Substitutions in a nanobody against a FAS1-like dehydratase domain

The surface this nanobody covers is largely helical, a patch of nonpolar side chains edged by charged residues and a neighbouring strand. It belongs to a FAS1-like dehydratase domain-containing protein from Propionibacteriales. All structures and binding outcomes here come from computation, and none has been measured.

Target sequence: MPITAEHVGRRYPDTPEYVVSRAKIAEFAAALGDDNPAYAGDHPIAPPTFAAVIAAQAWGALFSDAELGLALNRIIHGEQNFTFHRPLTDGDAVISRLTIEKVRNRGQMDWITVLVDLTVDGQTVCESRSTLMHTREASHD

Starting binder: QVQLQESGGGLVQPGGSLRLSCAASGSTSGINLEGWYRQPPGKQREWVATILLLGFTKYADSVKGRFAISRDNAKNTVYLQMNDLKPEDTAVYYCNAFSLDYTSWGQGTQVTVSS

Numbering runs sequentially along each chain and follows no antibody scheme. All substitutions are in the binder.

Problem. How would F98W change the binder's predicted engagement with the target?

Solution. It strengthens engagement greatly. In CDR3, Phe98 rests against the target's Lys24, Glu27, Phe28 and Val53. Tryptophan keeps these contacts, reaches Phe50 and hydrogen bonds to Glu27, so its larger ring and NH donor probably suit this partly polar site. The binder's Leu100 and Tyr102 also gain backbone hydrogen bonds. F98W is carried forward.

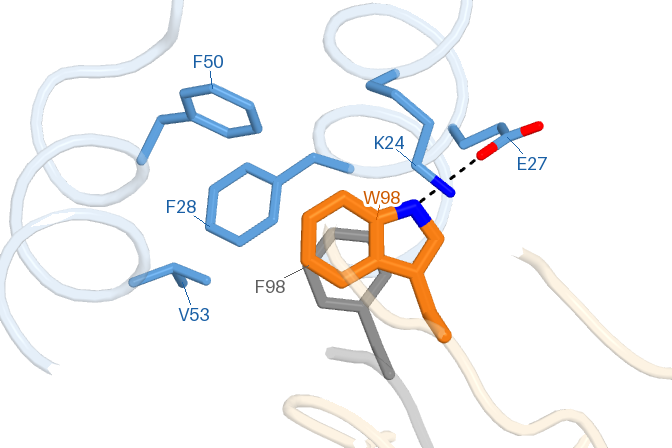
F98W beside target Lys24, Glu27, Phe28, Phe50 and Val53, with the old side chain gray, the new one orange and target residues blue. The close-ups each come from a single predicted structure, whose polar contacts are dashed; the text counts only contacts that most of the models share.

Problem. State how N32L and T103G together alter the modelled interaction.

Solution. It is sharply diminished. Asn32 in CDR1 touches the target's Val53, while Thr103 in CDR3 grazes Lys24 and Glu27. The variant has no reliable modelled placement. Glycine may loosen the loop, but the two effects cannot be separated, and neither substitution is kept.

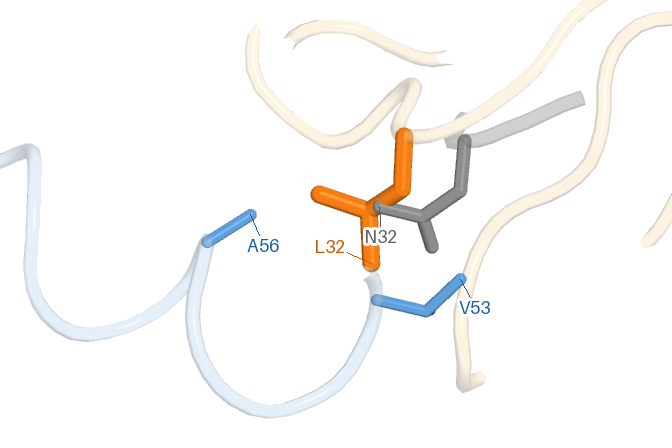
N32L with target Val53 and Ala56.

Problem. Are L54F and Y102F together likely to strengthen binding?

Solution. Yes, likely. Leu54 in CDR2 only brushes the target's His77, whereas phenylalanine lies against both His77 and Trp59, plausible partners for a flat ring. In CDR3, position 102 keeps its backbone hydrogen bond to the target's Lys24. The binder's Leu52 also meets the target's Leu32. Credit belongs to the pair, and both are carried forward.

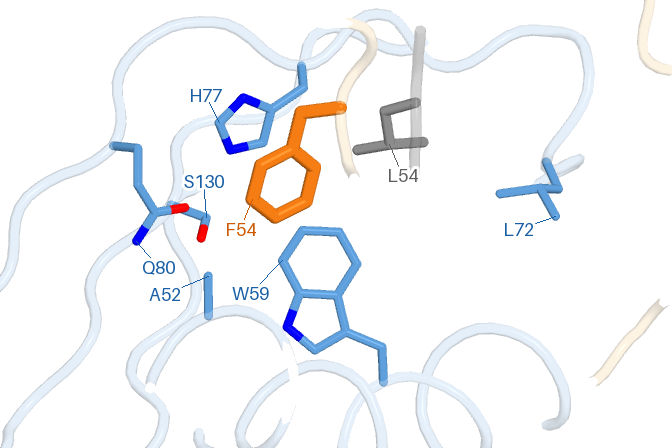
L54F among target residues including Trp59, His77 and Gln80.

Problem. How is L100K predicted to fare against the best design so far?

Solution. It fares far worse. Leu100 in CDR3 nestles among the target's Tyr18, Phe50, Val53, Ile54 and Gln57. Lysine leaves the complex without a dependable pose, probably because this mostly nonpolar site cannot compensate a charge. Leucine stays.

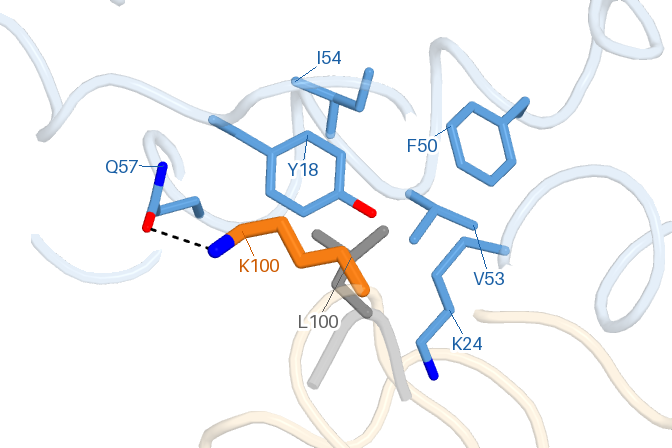
L100K with target Tyr18, Lys24, Phe50, Val53, Ile54 and Gln57.

Problem. What happens to predicted binding with L100Q and T103H?

Solution. It falls steeply. Glutamine puts a polar amide in leucine's greasy site, and histidine replaces a threonine that now hydrogen bonds to the target's Lys24 and Glu27. Either could be responsible, and the modelled arrangement is too uncertain to show new contacts. Both are discarded.

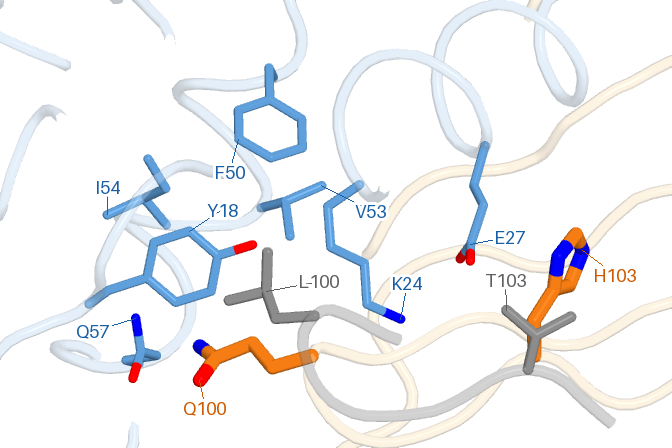
L100Q and T103H with target residues including Tyr18, Lys24, Glu27 and Phe50.

Problem. How would F54K with T103V change predicted engagement?

Solution. It weakens engagement greatly, and no trustworthy pose emerges. Lysine removes the ring lying against the target's Trp59 and His77. Valine resembles threonine in shape but lacks a hydroxyl to offer Lys24 and Glu27. Either loss might matter, and the pair is dropped.

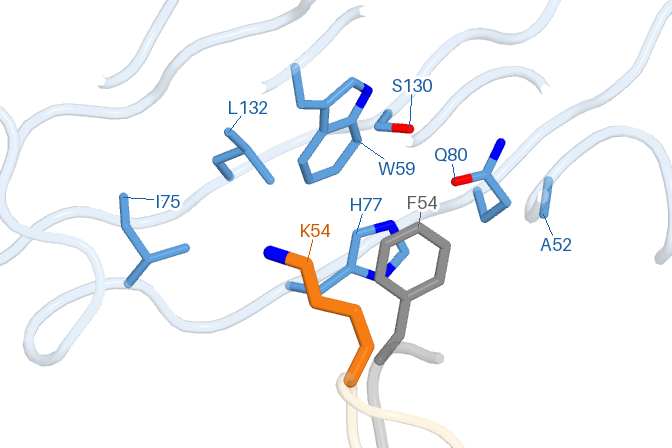
F54K laid onto the earlier design's pose, near target residues including Trp59, His77 and Gln80.

Problem. State how F54Y alters the modelled interaction.

Solution. It leaves the interaction about the same. Tyrosine keeps the contact with the target's His77 and loses the one with Trp59. Preserving a ring appears sufficient, with no evident benefit from the hydroxyl. Phe54 stays.

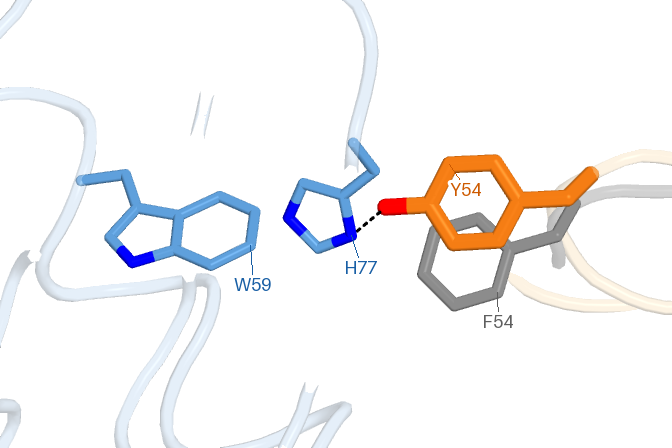
F54Y with target Trp59 and His77, the old binder laid onto the new pose.

Problem. Is L53F likely to strengthen binding?

Solution. Yes, likely. Leu53 in CDR2 just skims the target's Ala56, while phenylalanine spreads across Ala52, Val53, Ala56, Trp59 and His77. The ring seems to fill space above the small alanines. Neighbouring contacts shift too, with the binder's Phe54 exchanging the target's Trp59 for Thr49. L53F is carried forward.

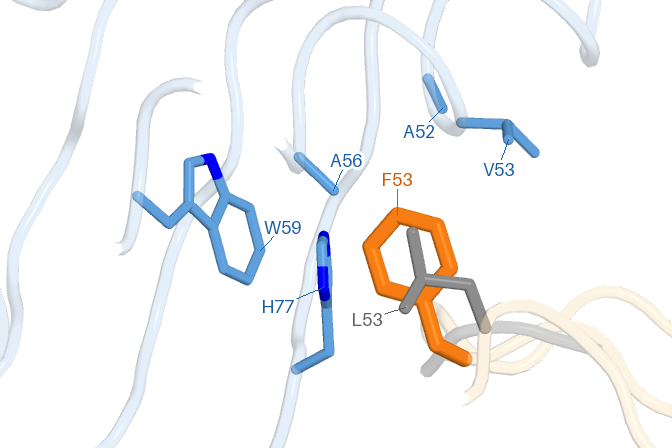
L53F with target Ala52, Val53, Ala56, Trp59 and His77.

Problem. How is F53M predicted to compare with the best design so far?

Solution. It fares worse. Methionine gives up the ring's broad contact and makes only glancing contact with the target's Val53 and Ala56. CDR3 regains backbone hydrogen bonds, but other CDR1 and CDR2 contacts disappear. As with leucine, nonpolar character without a ring seems to be insufficient. Phe53 stays.

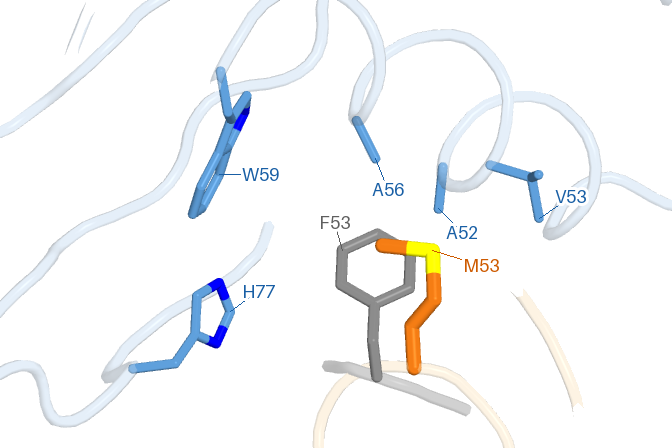
F53M with target Ala52, Val53, Ala56, Trp59 and His77.

Problem. What happens to binding in the L100T variant?

Solution. It likely goes down. Threonine retains the contact with the target's Tyr18 and the backbone hydrogen bond to Lys24, but loses Phe50, Val53 and Gln57. It is probably too short and polar to fill the site, and leucine stays.

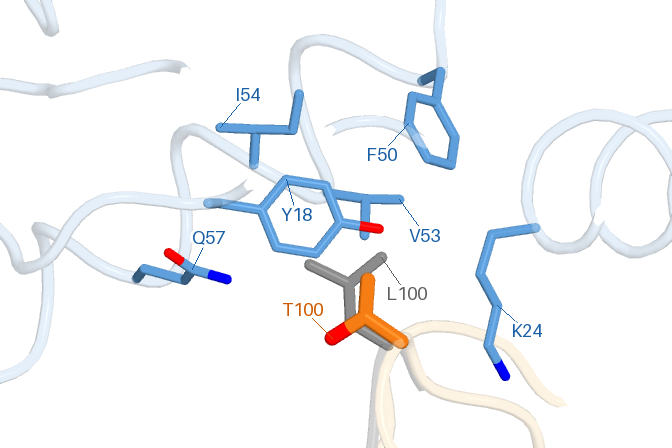
L100T with target Tyr18, Lys24, Phe50, Val53, Ile54 and Gln57.

Problem. How would T50L change predicted engagement?

Solution. It weakens engagement. Thr50 in CDR2 hydrogen bonds to the backbone of the target's Ala31. Leucine touches the target's Leu32 instead, but its side chain cannot form that bond, and the added packing apparently does not repay the loss. Thr50 stays.

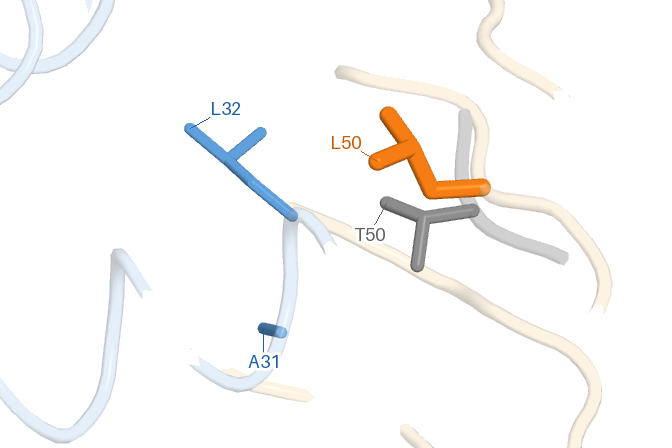
T50L with target Ala31 and Leu32.

Problem. State how F54L alters the modelled interaction.

Solution. It is diminished. Phe54 now contacts the target's Thr49, Ala52, His77 and Gln80, of which leucine keeps only His77. The binder's Leu33, Leu52 and Phe53 also lose contacts. This isolates position 54 and suggests that its ring contributed to the earlier gain with Y102F. Phe54 stays.

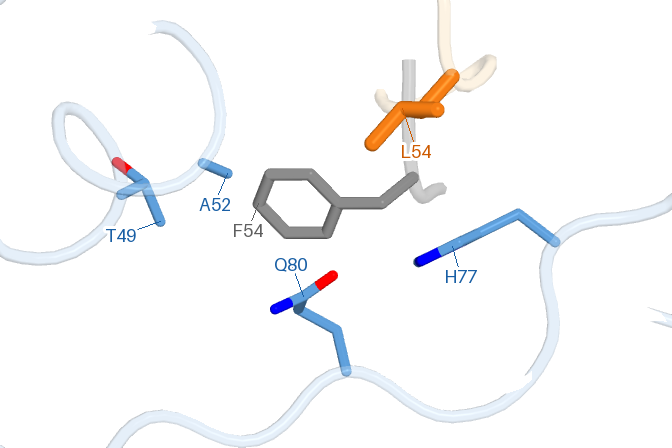
F54L with target Thr49, Ala52, His77 and Gln80.

Problem. With Phe53 now beside it, is F54Y likely to strengthen binding?

Solution. No, it is probably neutral. Tyrosine holds on to the target's Ala52, His77 and Gln80 but not Thr49, and the binder's Leu52 loses the target's Phe28. Either ring appears to serve here, and phenylalanine is retained.

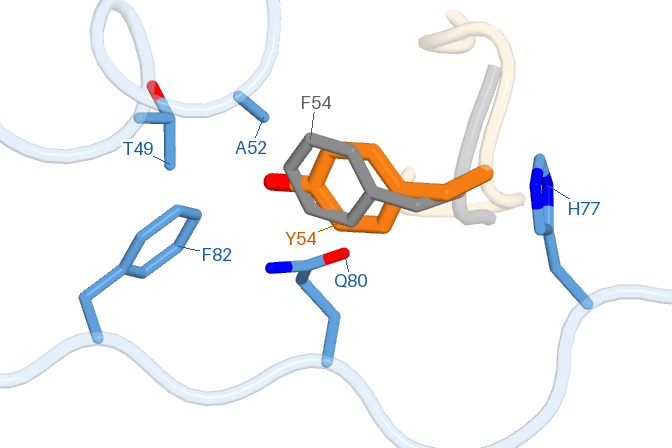
F54Y with target Thr49, Ala52, His77, Gln80 and Phe82.

Problem. How is N32L alone predicted to fare against the best design so far?

Solution. It fares better. Asparagine and leucine both touch the target's Val53, so the contacts alone say little, though leucine may be the better match for a nonpolar partner. The binder's Leu52 and Phe56 gain contact with the target's Thr49, while its Ser99 loses a backbone hydrogen bond. The result casts suspicion on T103G in the earlier pairing, although CDR2 and CDR3 have since changed. N32L is carried forward.

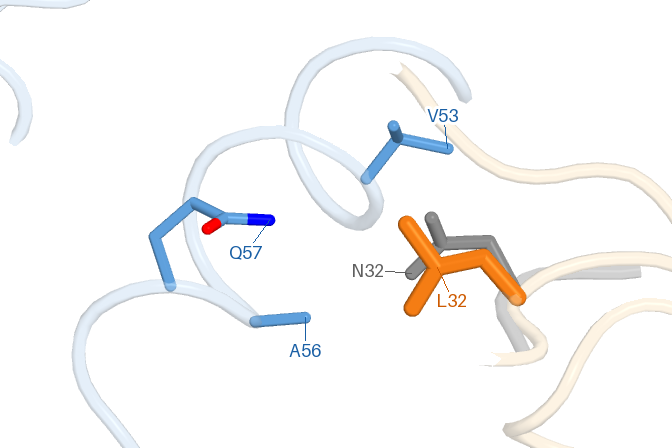
N32L with target Val53, Ala56 and Gln57.

Problem. What happens to binding with K58Y and L100R?

Solution. It likely drops a long way. Lys58 in CDR2 touches the target's Leu32 and hydrogen bonds to its backbone; tyrosine keeps only the packing. Arginine at position 100 gains a hydrogen bond to the backbone of the target's Val53, but loses Phe50 and brings charge to a nonpolar site. Either substitution could account for the drop, and neither is kept.

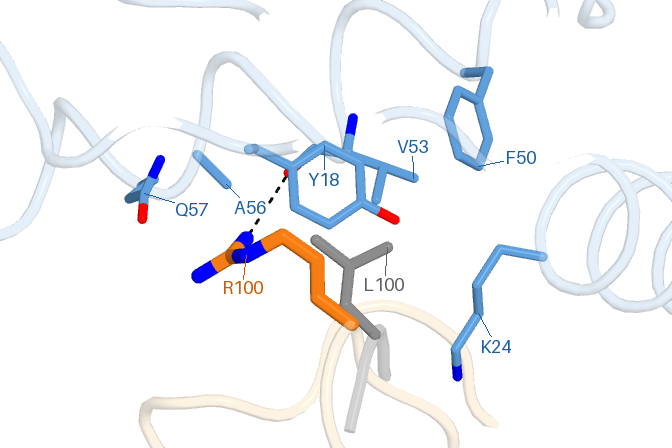
L100R with target residues including Tyr18, Phe50, Val53 and Gln57.

Problem. How would K58F change predicted engagement?

Solution. It weakens engagement greatly. Like tyrosine, phenylalanine lies against the target's Leu32 without bonding to its backbone. Some contacts are gained elsewhere, but the binder's Leu52 and Phe54 lose the target's Thr49. Lysine's hydrogen bond therefore seems important, and Lys58 stays.

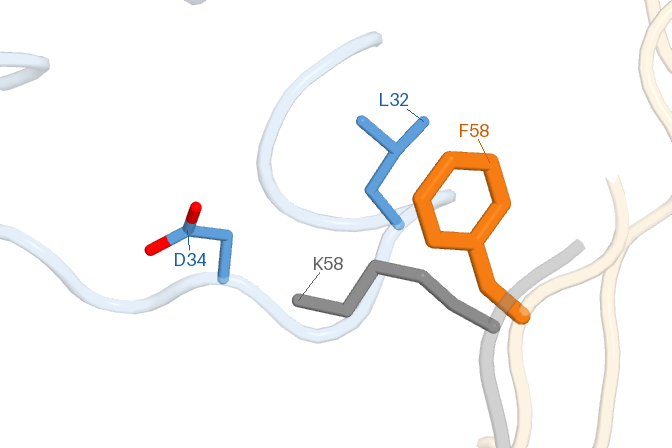
K58F with target Leu32 and Asp34.

The best design overall carries N32L, L53F, L54F, F98W and Y102F. It is predicted to bind far better than the starting nanobody, with a confidently modelled interface.

Final binder: QVQLQESGGGLVQPGGSLRLSCAASGSTSGILLEGWYRQPPGKQREWVATILFFGFTKYADSVKGRFAISRDNAKNTVYLQMNDLKPEDTAVYYCNAWSLDFTSWGQGTQVTVSS

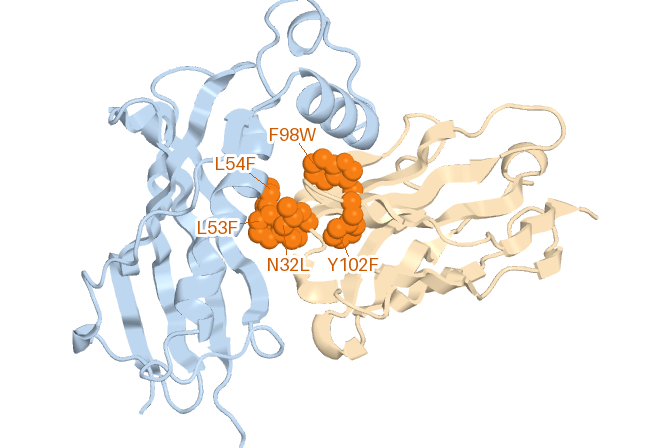
The final complex, with the target pale blue, the binder pale orange and side chains that differ from the start as orange spheres.

Against this target, the predictions favor generous nonpolar packing combined with a few specific hydrogen bonds. In CDR3, they favor tryptophan at 98, covering the target's Phe28 and Val53 while bonding to Glu27, and leucine at 100 among Tyr18, Phe50 and Val53. In CDR2, they favor phenylalanine at 53, reaching the target's Trp59, and phenylalanine or tyrosine at 54, beside His77 and Gln80. In CDR1, leucine at 32 suits the target's Val53.

The binder's Thr50 and Lys58 are best kept for their bonds to the backbone of the target's Ala31 and Leu32, where framework Trp47 also bonds to Ala31. The predictions discourage charged or small polar side chains at 100, non-aromatic ones at 53 and 54, and nonpolar replacements at 50 and 58. Keeping Thr103 is prudent too, although it is only ever changed alongside another residue.